# Nanobody substitutions against a DUF1508 domain protein

A helical methionine sits at the heart of the site on this target, a DUF1508 domain-containing protein from Actinomycetes. The binder is a nanobody (VHH). All structures and binding outcomes here are computed, and none is measured.

Target sequence: MFNFKVTPDGQGSYVVSAGTRDILIWEKTAKNRSVSNLMEAFTMQDAYSLAHAASKRQGLFTGSLSDFESQCDMEIVAEDEPDPTNPDR

Starting binder: QVQLVESGGGLVQAGDSLRLSCAASGRNLSNALMAWFRQAPGKEREFVAAIFMSEDDAYYADSVRGRFTISKDNAKNTVNLRMNSLKSEDTAIYYCAALLIFYDSSSGPTKAVTYWGQGTQVTVSS

Numbering runs sequentially along each chain and follows no antibody scheme. That methionine, the target's Met39, meets the binder's CDR1, CDR3 and framework. Each round alters the working design, the best binder so far, and is compared with it.

## 1. L99V

Leu99 in CDR3 rests against the target's Phe2, Met39 and Phe42. According to the structural model, L99V decreases binding. Valine keeps Phe2 and Met39 but loses Phe42, probably because it is too short.

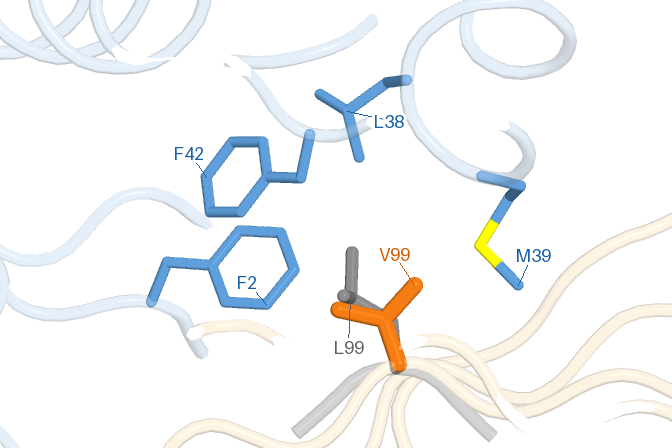
L99V beside target Phe2, Met39 and Phe42, with the old side chain gray, the new one orange and the target blue. Only one of the repeated predictions is pictured each time, with dashes for its possible hydrogen bonds; only those that persist from model to model count as bonds in the text.

## 2. A35K

Ala35 in CDR1 touches the target's Met39. A35K appears to impair predicted binding severely, and no reliable complex emerges. A long, charged side chain probably cannot fit where a methyl group meets methionine.

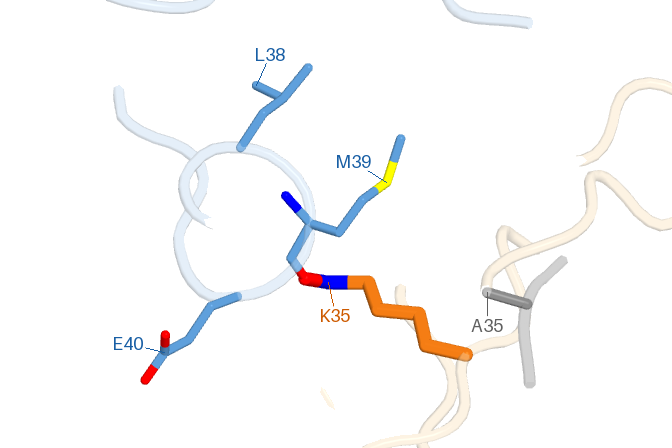
A35K near target Leu38, Met39 and Glu40.

## 3. L33F

Leu33 in CDR1 contacts the target's Phe2 and Met39. In this model, L33F leaves the binder about as good as before. The ring also reaches target Ile23 and Val35, so extra contact alone seems insufficient. Leucine stays.

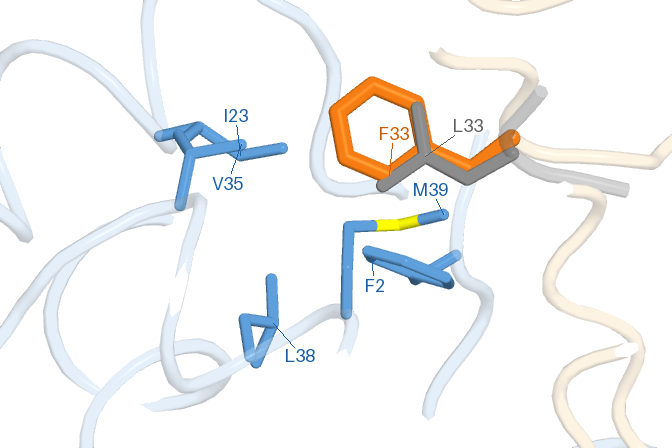
L33F among target Phe2, Ile23, Val35 and Met39.

## 4. L33M, I101F and F102L

Leu33 touches the target's Phe2 and Met39. In CDR3, Ile101 meets target Phe2, Phe42 and Ile76, while Phe102 grazes Ala78 and Glu79. This form is predicted to perform better than the working design, and all three substitutions carry forward.

Met33 keeps the same partners, and Leu102 only brushes Ala78. Phe101 adds target Phe4 and Val77, plus a backbone-to-backbone hydrogen bond with Glu79. Elsewhere, binder Thr110 gains target Ala78 and binder Trp116 gains Glu40, while binder Asp57 loses its backbone bond to Thr20. The ring may fill the aromatic pocket better, but this round cannot apportion credit.

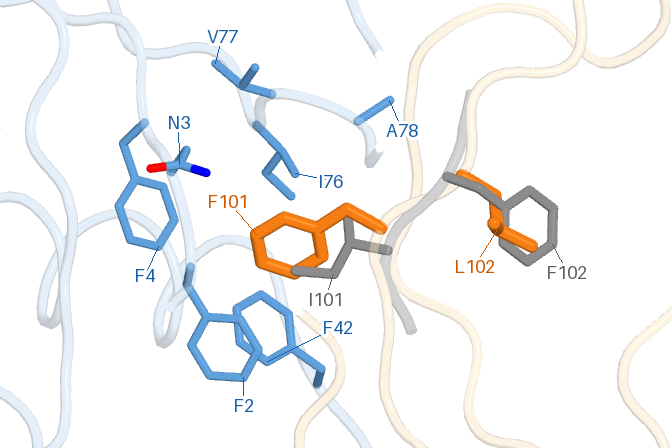
I101F and F102L near target Phe2, Phe4, Phe42, Ile76, Val77 and Ala78.

## 5. T114M

Thr114 in CDR3 hydrogen-bonds to the backbone of the target's Met39. When T114M is applied, predicted binding weakens sharply. Methionine still touches Met39 but has no hydroxyl for that bond. Binder Leu99 also loses target Leu38 and Phe42, and Phe101 loses Phe4, suggesting that threonine helps seat CDR3.

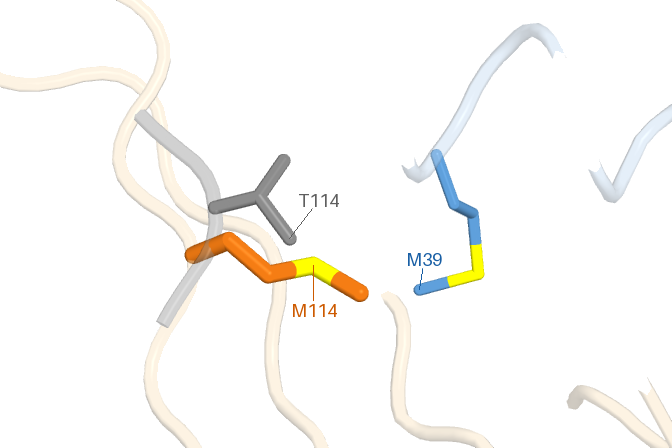
T114M beside target Met39.

## 6. D57Y

Asp57 in CDR2 lies against the target's Thr20. For the D57Y variant, the computed strength of binding is about unchanged. Tyrosine also reaches target Leu24, but this position seems to tolerate quite different chemistry without benefit. Aspartate stays.

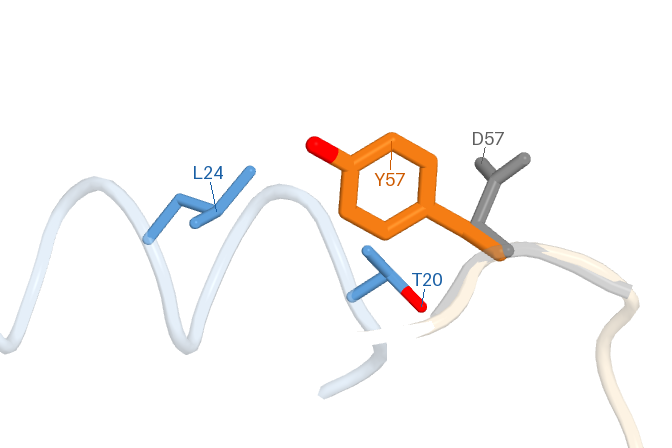
D57Y beside target Thr20 and Leu24.

## 7. Y59Q, A97M and L99W

Tyr59 in CDR2 covers the target's Thr20, Ile23, Leu24 and Val35. In CDR3, Ala97 skims target Met39, and Leu99 contacts Phe2, Leu38, Met39 and Phe42. According to the structural model, the trio greatly decreases binding, leaving no trustworthy placement. Two enlarged side chains may crowd Met39, though no single substitution can be blamed.

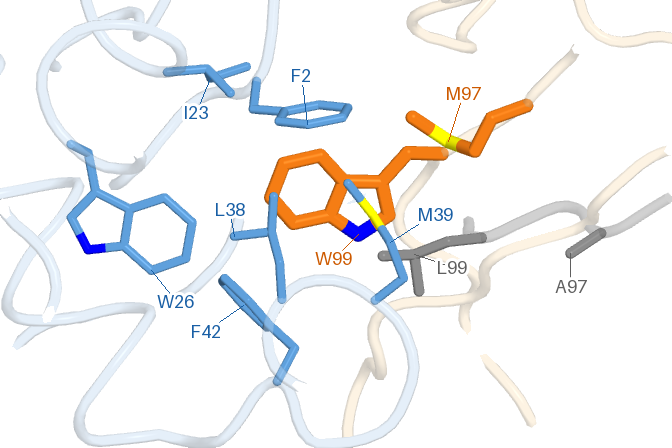
L99W and A97M near target Phe2, Leu38, Met39 and Phe42.

## 8. N28G, M33F and F101I

Asn28 in CDR1 grazes the target's Glu79 and Asp80, and Met33 touches Phe2 and Met39. Phe101 contacts target Phe2, Phe4, Phe42, Ile76 and Val77 and bonds to Glu79's backbone. Together, the substitutions appear to impair predicted binding.

Gly28 merely brushes target Glu81, and Phe33 adds Ile23 and Val35. Ile101 gains Ala78 but loses Phe4, Val77 and the backbone bond. Since Phe33 was neutral earlier, position 101 is a plausible, unproven cause.

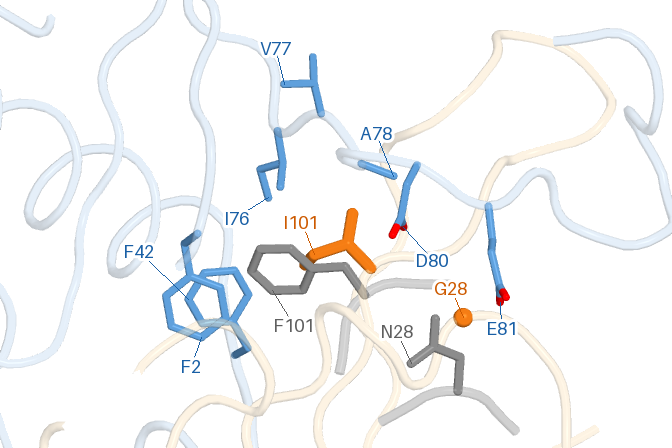
F101I and N28G near target Phe2, Phe42, Ile76, Asp80 and Glu81.

## 9. L99I

Leu99 sits among the target's Phe2, Leu38, Met39 and Phe42. In this model, L99I leaves the binder much worse at binding. Isoleucine has the same partners, so the contacts do not explain the drop. Like valine, it branches next to the backbone, which may fit poorly here.

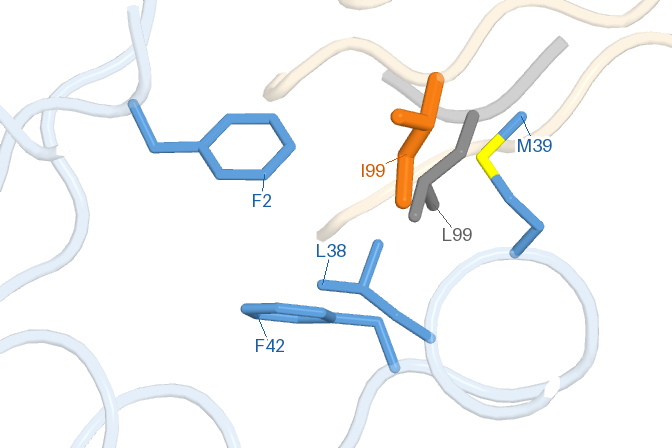
L99I among target Phe2, Leu38, Met39 and Phe42.

## 10. L29M, F52A and S54P

Leu29 in CDR1 lightly touches the target's Glu79. In CDR2, Phe52 covers target Met1, Phe2, Gly19 and Ile23, and Ser54 hydrogen-bonds to Met1's backbone. This form is predicted to perform far worse than the working design, and its binding position is uncertain. Losing both the ring and the hydroxyl may release the target's N-terminus, but the effects are not separated.

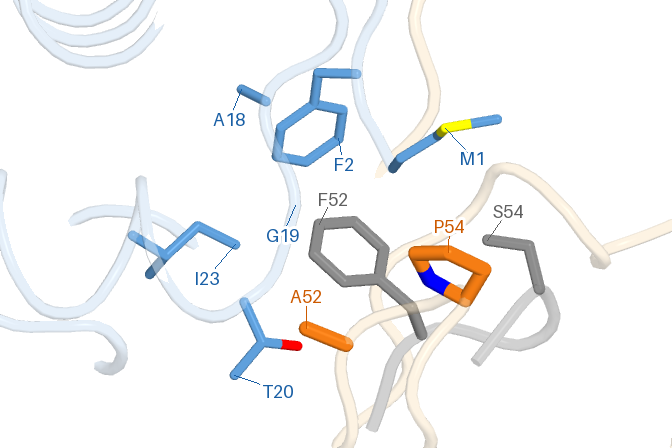
F52A and S54P near target Met1, Phe2, Gly19 and Ile23.

## 11. F101I

Phe101 nestles among the target's Phe2, Phe4, Phe42, Ile76 and Val77, with a backbone bond to Glu79. When F101I is applied alone, binding is expected to weaken. Phe4, Val77 and that bond are lost, and binder Leu99 leaves target Leu38. New contact with target Ala78 and a bond from binder Thr110 to the backbone of target Ile76 apparently cannot compensate. This supports a role for Phe101 in round 4's gain.

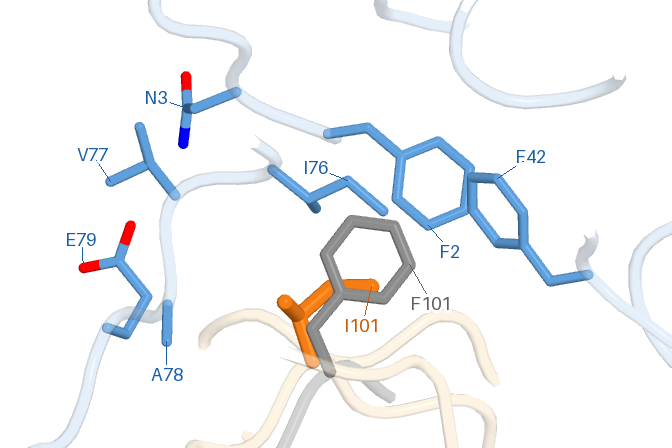
F101I near target Phe2, Phe42, Ile76, Val77, Ala78 and Glu79.

## 12. F101L

Phe101 starts from the same pocket and backbone bond. For the F101L variant, the predicted strength of binding shrinks. Leucine retains only target Phe2, Phe42 and Ile76. Both aliphatic replacements miss Phe4, Val77 and the Glu79 bond, suggesting that the ring's size and flat shape matter.

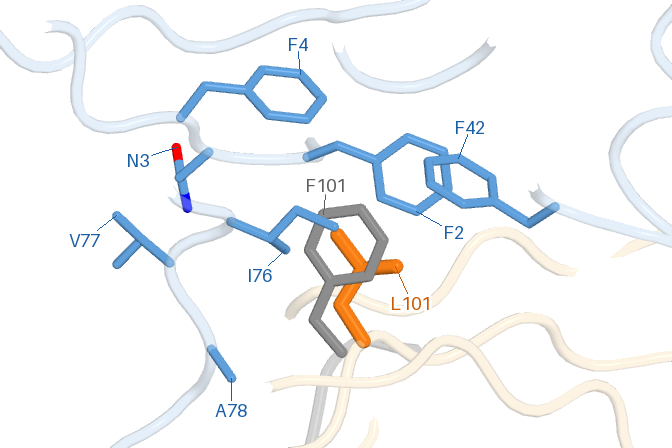
F101L among target Phe2, Phe4, Phe42, Ile76 and Val77.

## 13. L99F

Leu99 contacts the target's Phe2, Leu38, Met39 and Phe42. According to the structural model, L99F decreases binding. The ring keeps those partners, but binder Phe101 loses target Phe4 and Val77, perhaps nudged aside. With smaller, reshaped and larger residues all faring worse, the pocket seems to need leucine's particular shape.

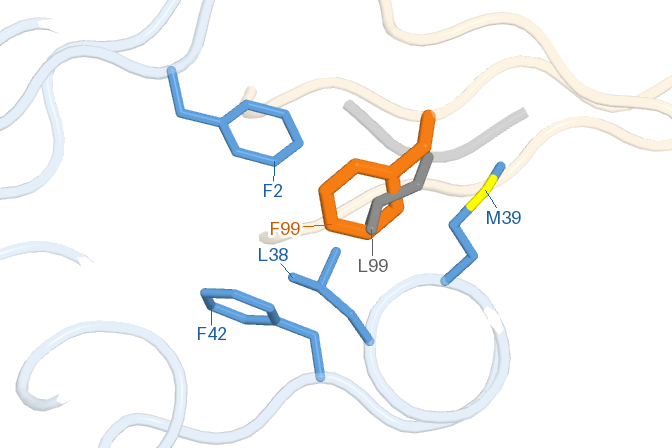
L99F among target Phe2, Leu38, Met39 and Phe42.

## 14. Y59Q

Tyr59 lies across the target's Thr20, Ile23, Leu24 and Val35. Y59Q alone appears to improve predicted binding and joins the working design. Glutamine loses Val35 and adds no partner, so the contacts leave the gain unexplained. Round 7's collapse therefore probably involves A97M, L99W or both.

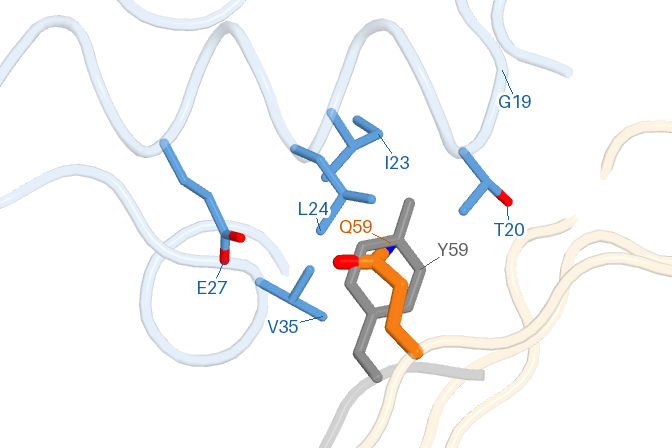
Y59Q near target Thr20, Ile23, Leu24 and Val35.

## 15. N31D, S54V and L100G

The backbone of Asn31 in CDR1 hydrogen-bonds to the target's Glu79, which Leu100 in CDR3 grazes. Ser54 bonds to the backbone of target Met1. In this model, the three substitutions leave the binder far worse at binding.

Asp31 bonds to Glu79's backbone but puts negative charge near target Asp80. Val54 loses the Met1 bond, and Gly100 makes no lasting contact. Binder Phe101 also loses Phe4 and its Glu79 bond. Repulsion, lost bonds and a looser CDR3 could each contribute.

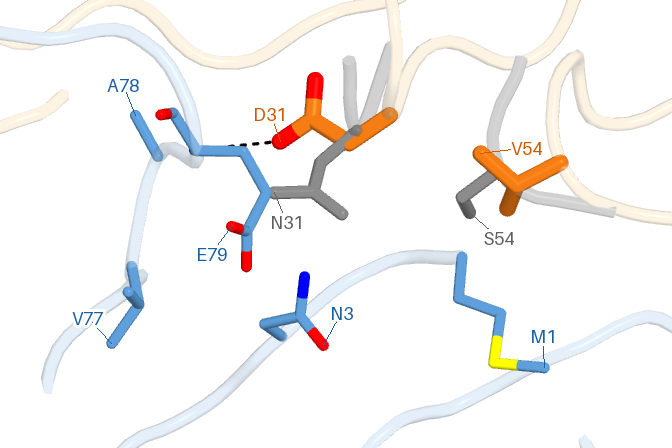
N31D and S54V near target Met1, Ala78 and Glu79.

## 16. R27H

Arg27 in CDR1 only brushes the target's Asp83. The R27H form is predicted to perform better than the working design and is kept. Histidine settles against target Glu79, and binder Asn31 gains a backbone-to-backbone bond with target Met1. The compact ring may let CDR1 sit more snugly.

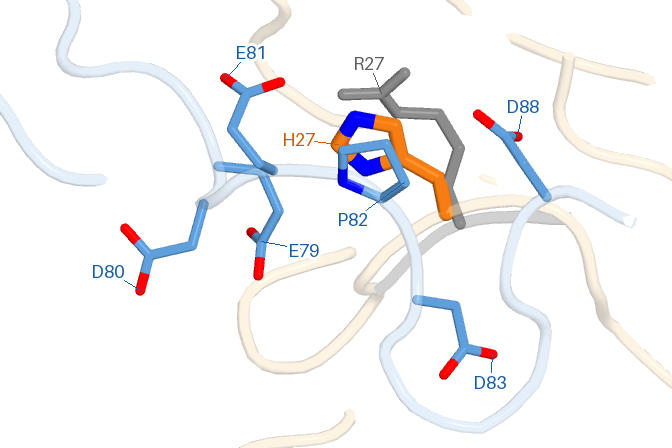
R27H near target Glu79, Asp80 and Asp83.

## What the target wants

The best design carries R27H, L33M, Y59Q, I101F and F102L. Its interface is modelled confidently, and it is predicted to bind far better than the starting binder.

Final binder: QVQLVESGGGLVQAGDSLRLSCAASGHNLSNAMMAWFRQAPGKEREFVAAIFMSEDDAQYADSVRGRFTISKDNAKNTVNLRMNSLKSEDTAIYYCAALLFLYDSSSGPTKAVTYWGQGTQVTVSS

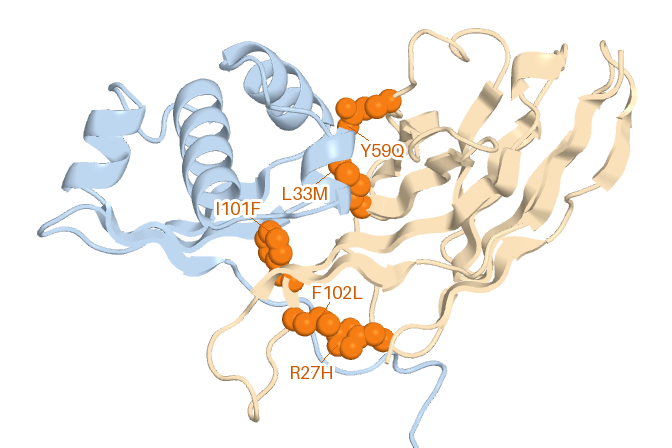
The final complex, with the target pale blue, the binder pale orange and side chains that differ from the start as orange spheres.

The predictions favor a closely fitted hydrophobic core around the target's Phe2, Met39 and Phe42. In the binder, that means leucine at 99, phenylalanine at 101, a small residue at 35 and threonine at 114 to bond with Met39's backbone. Position 33 accepts several hydrophobic residues, and 57 takes aspartate or tyrosine.

At the rim, the predictions favor His27 and Gln59. Binder Phe52 and Ser54 hold the target's N-terminus and look worth keeping, though they were changed only in combinations. Framework Phe37 and Phe47, and Arg45 with its salt bridge to target Glu40, also contribute contacts but remain untested.

The predictions disfavor lysine at 35, methionine at 114, smaller aliphatic residues at 101 and every replacement tried at 99. Less certainly, they argue against bulk at 97 and negative charge facing the target's acidic loop.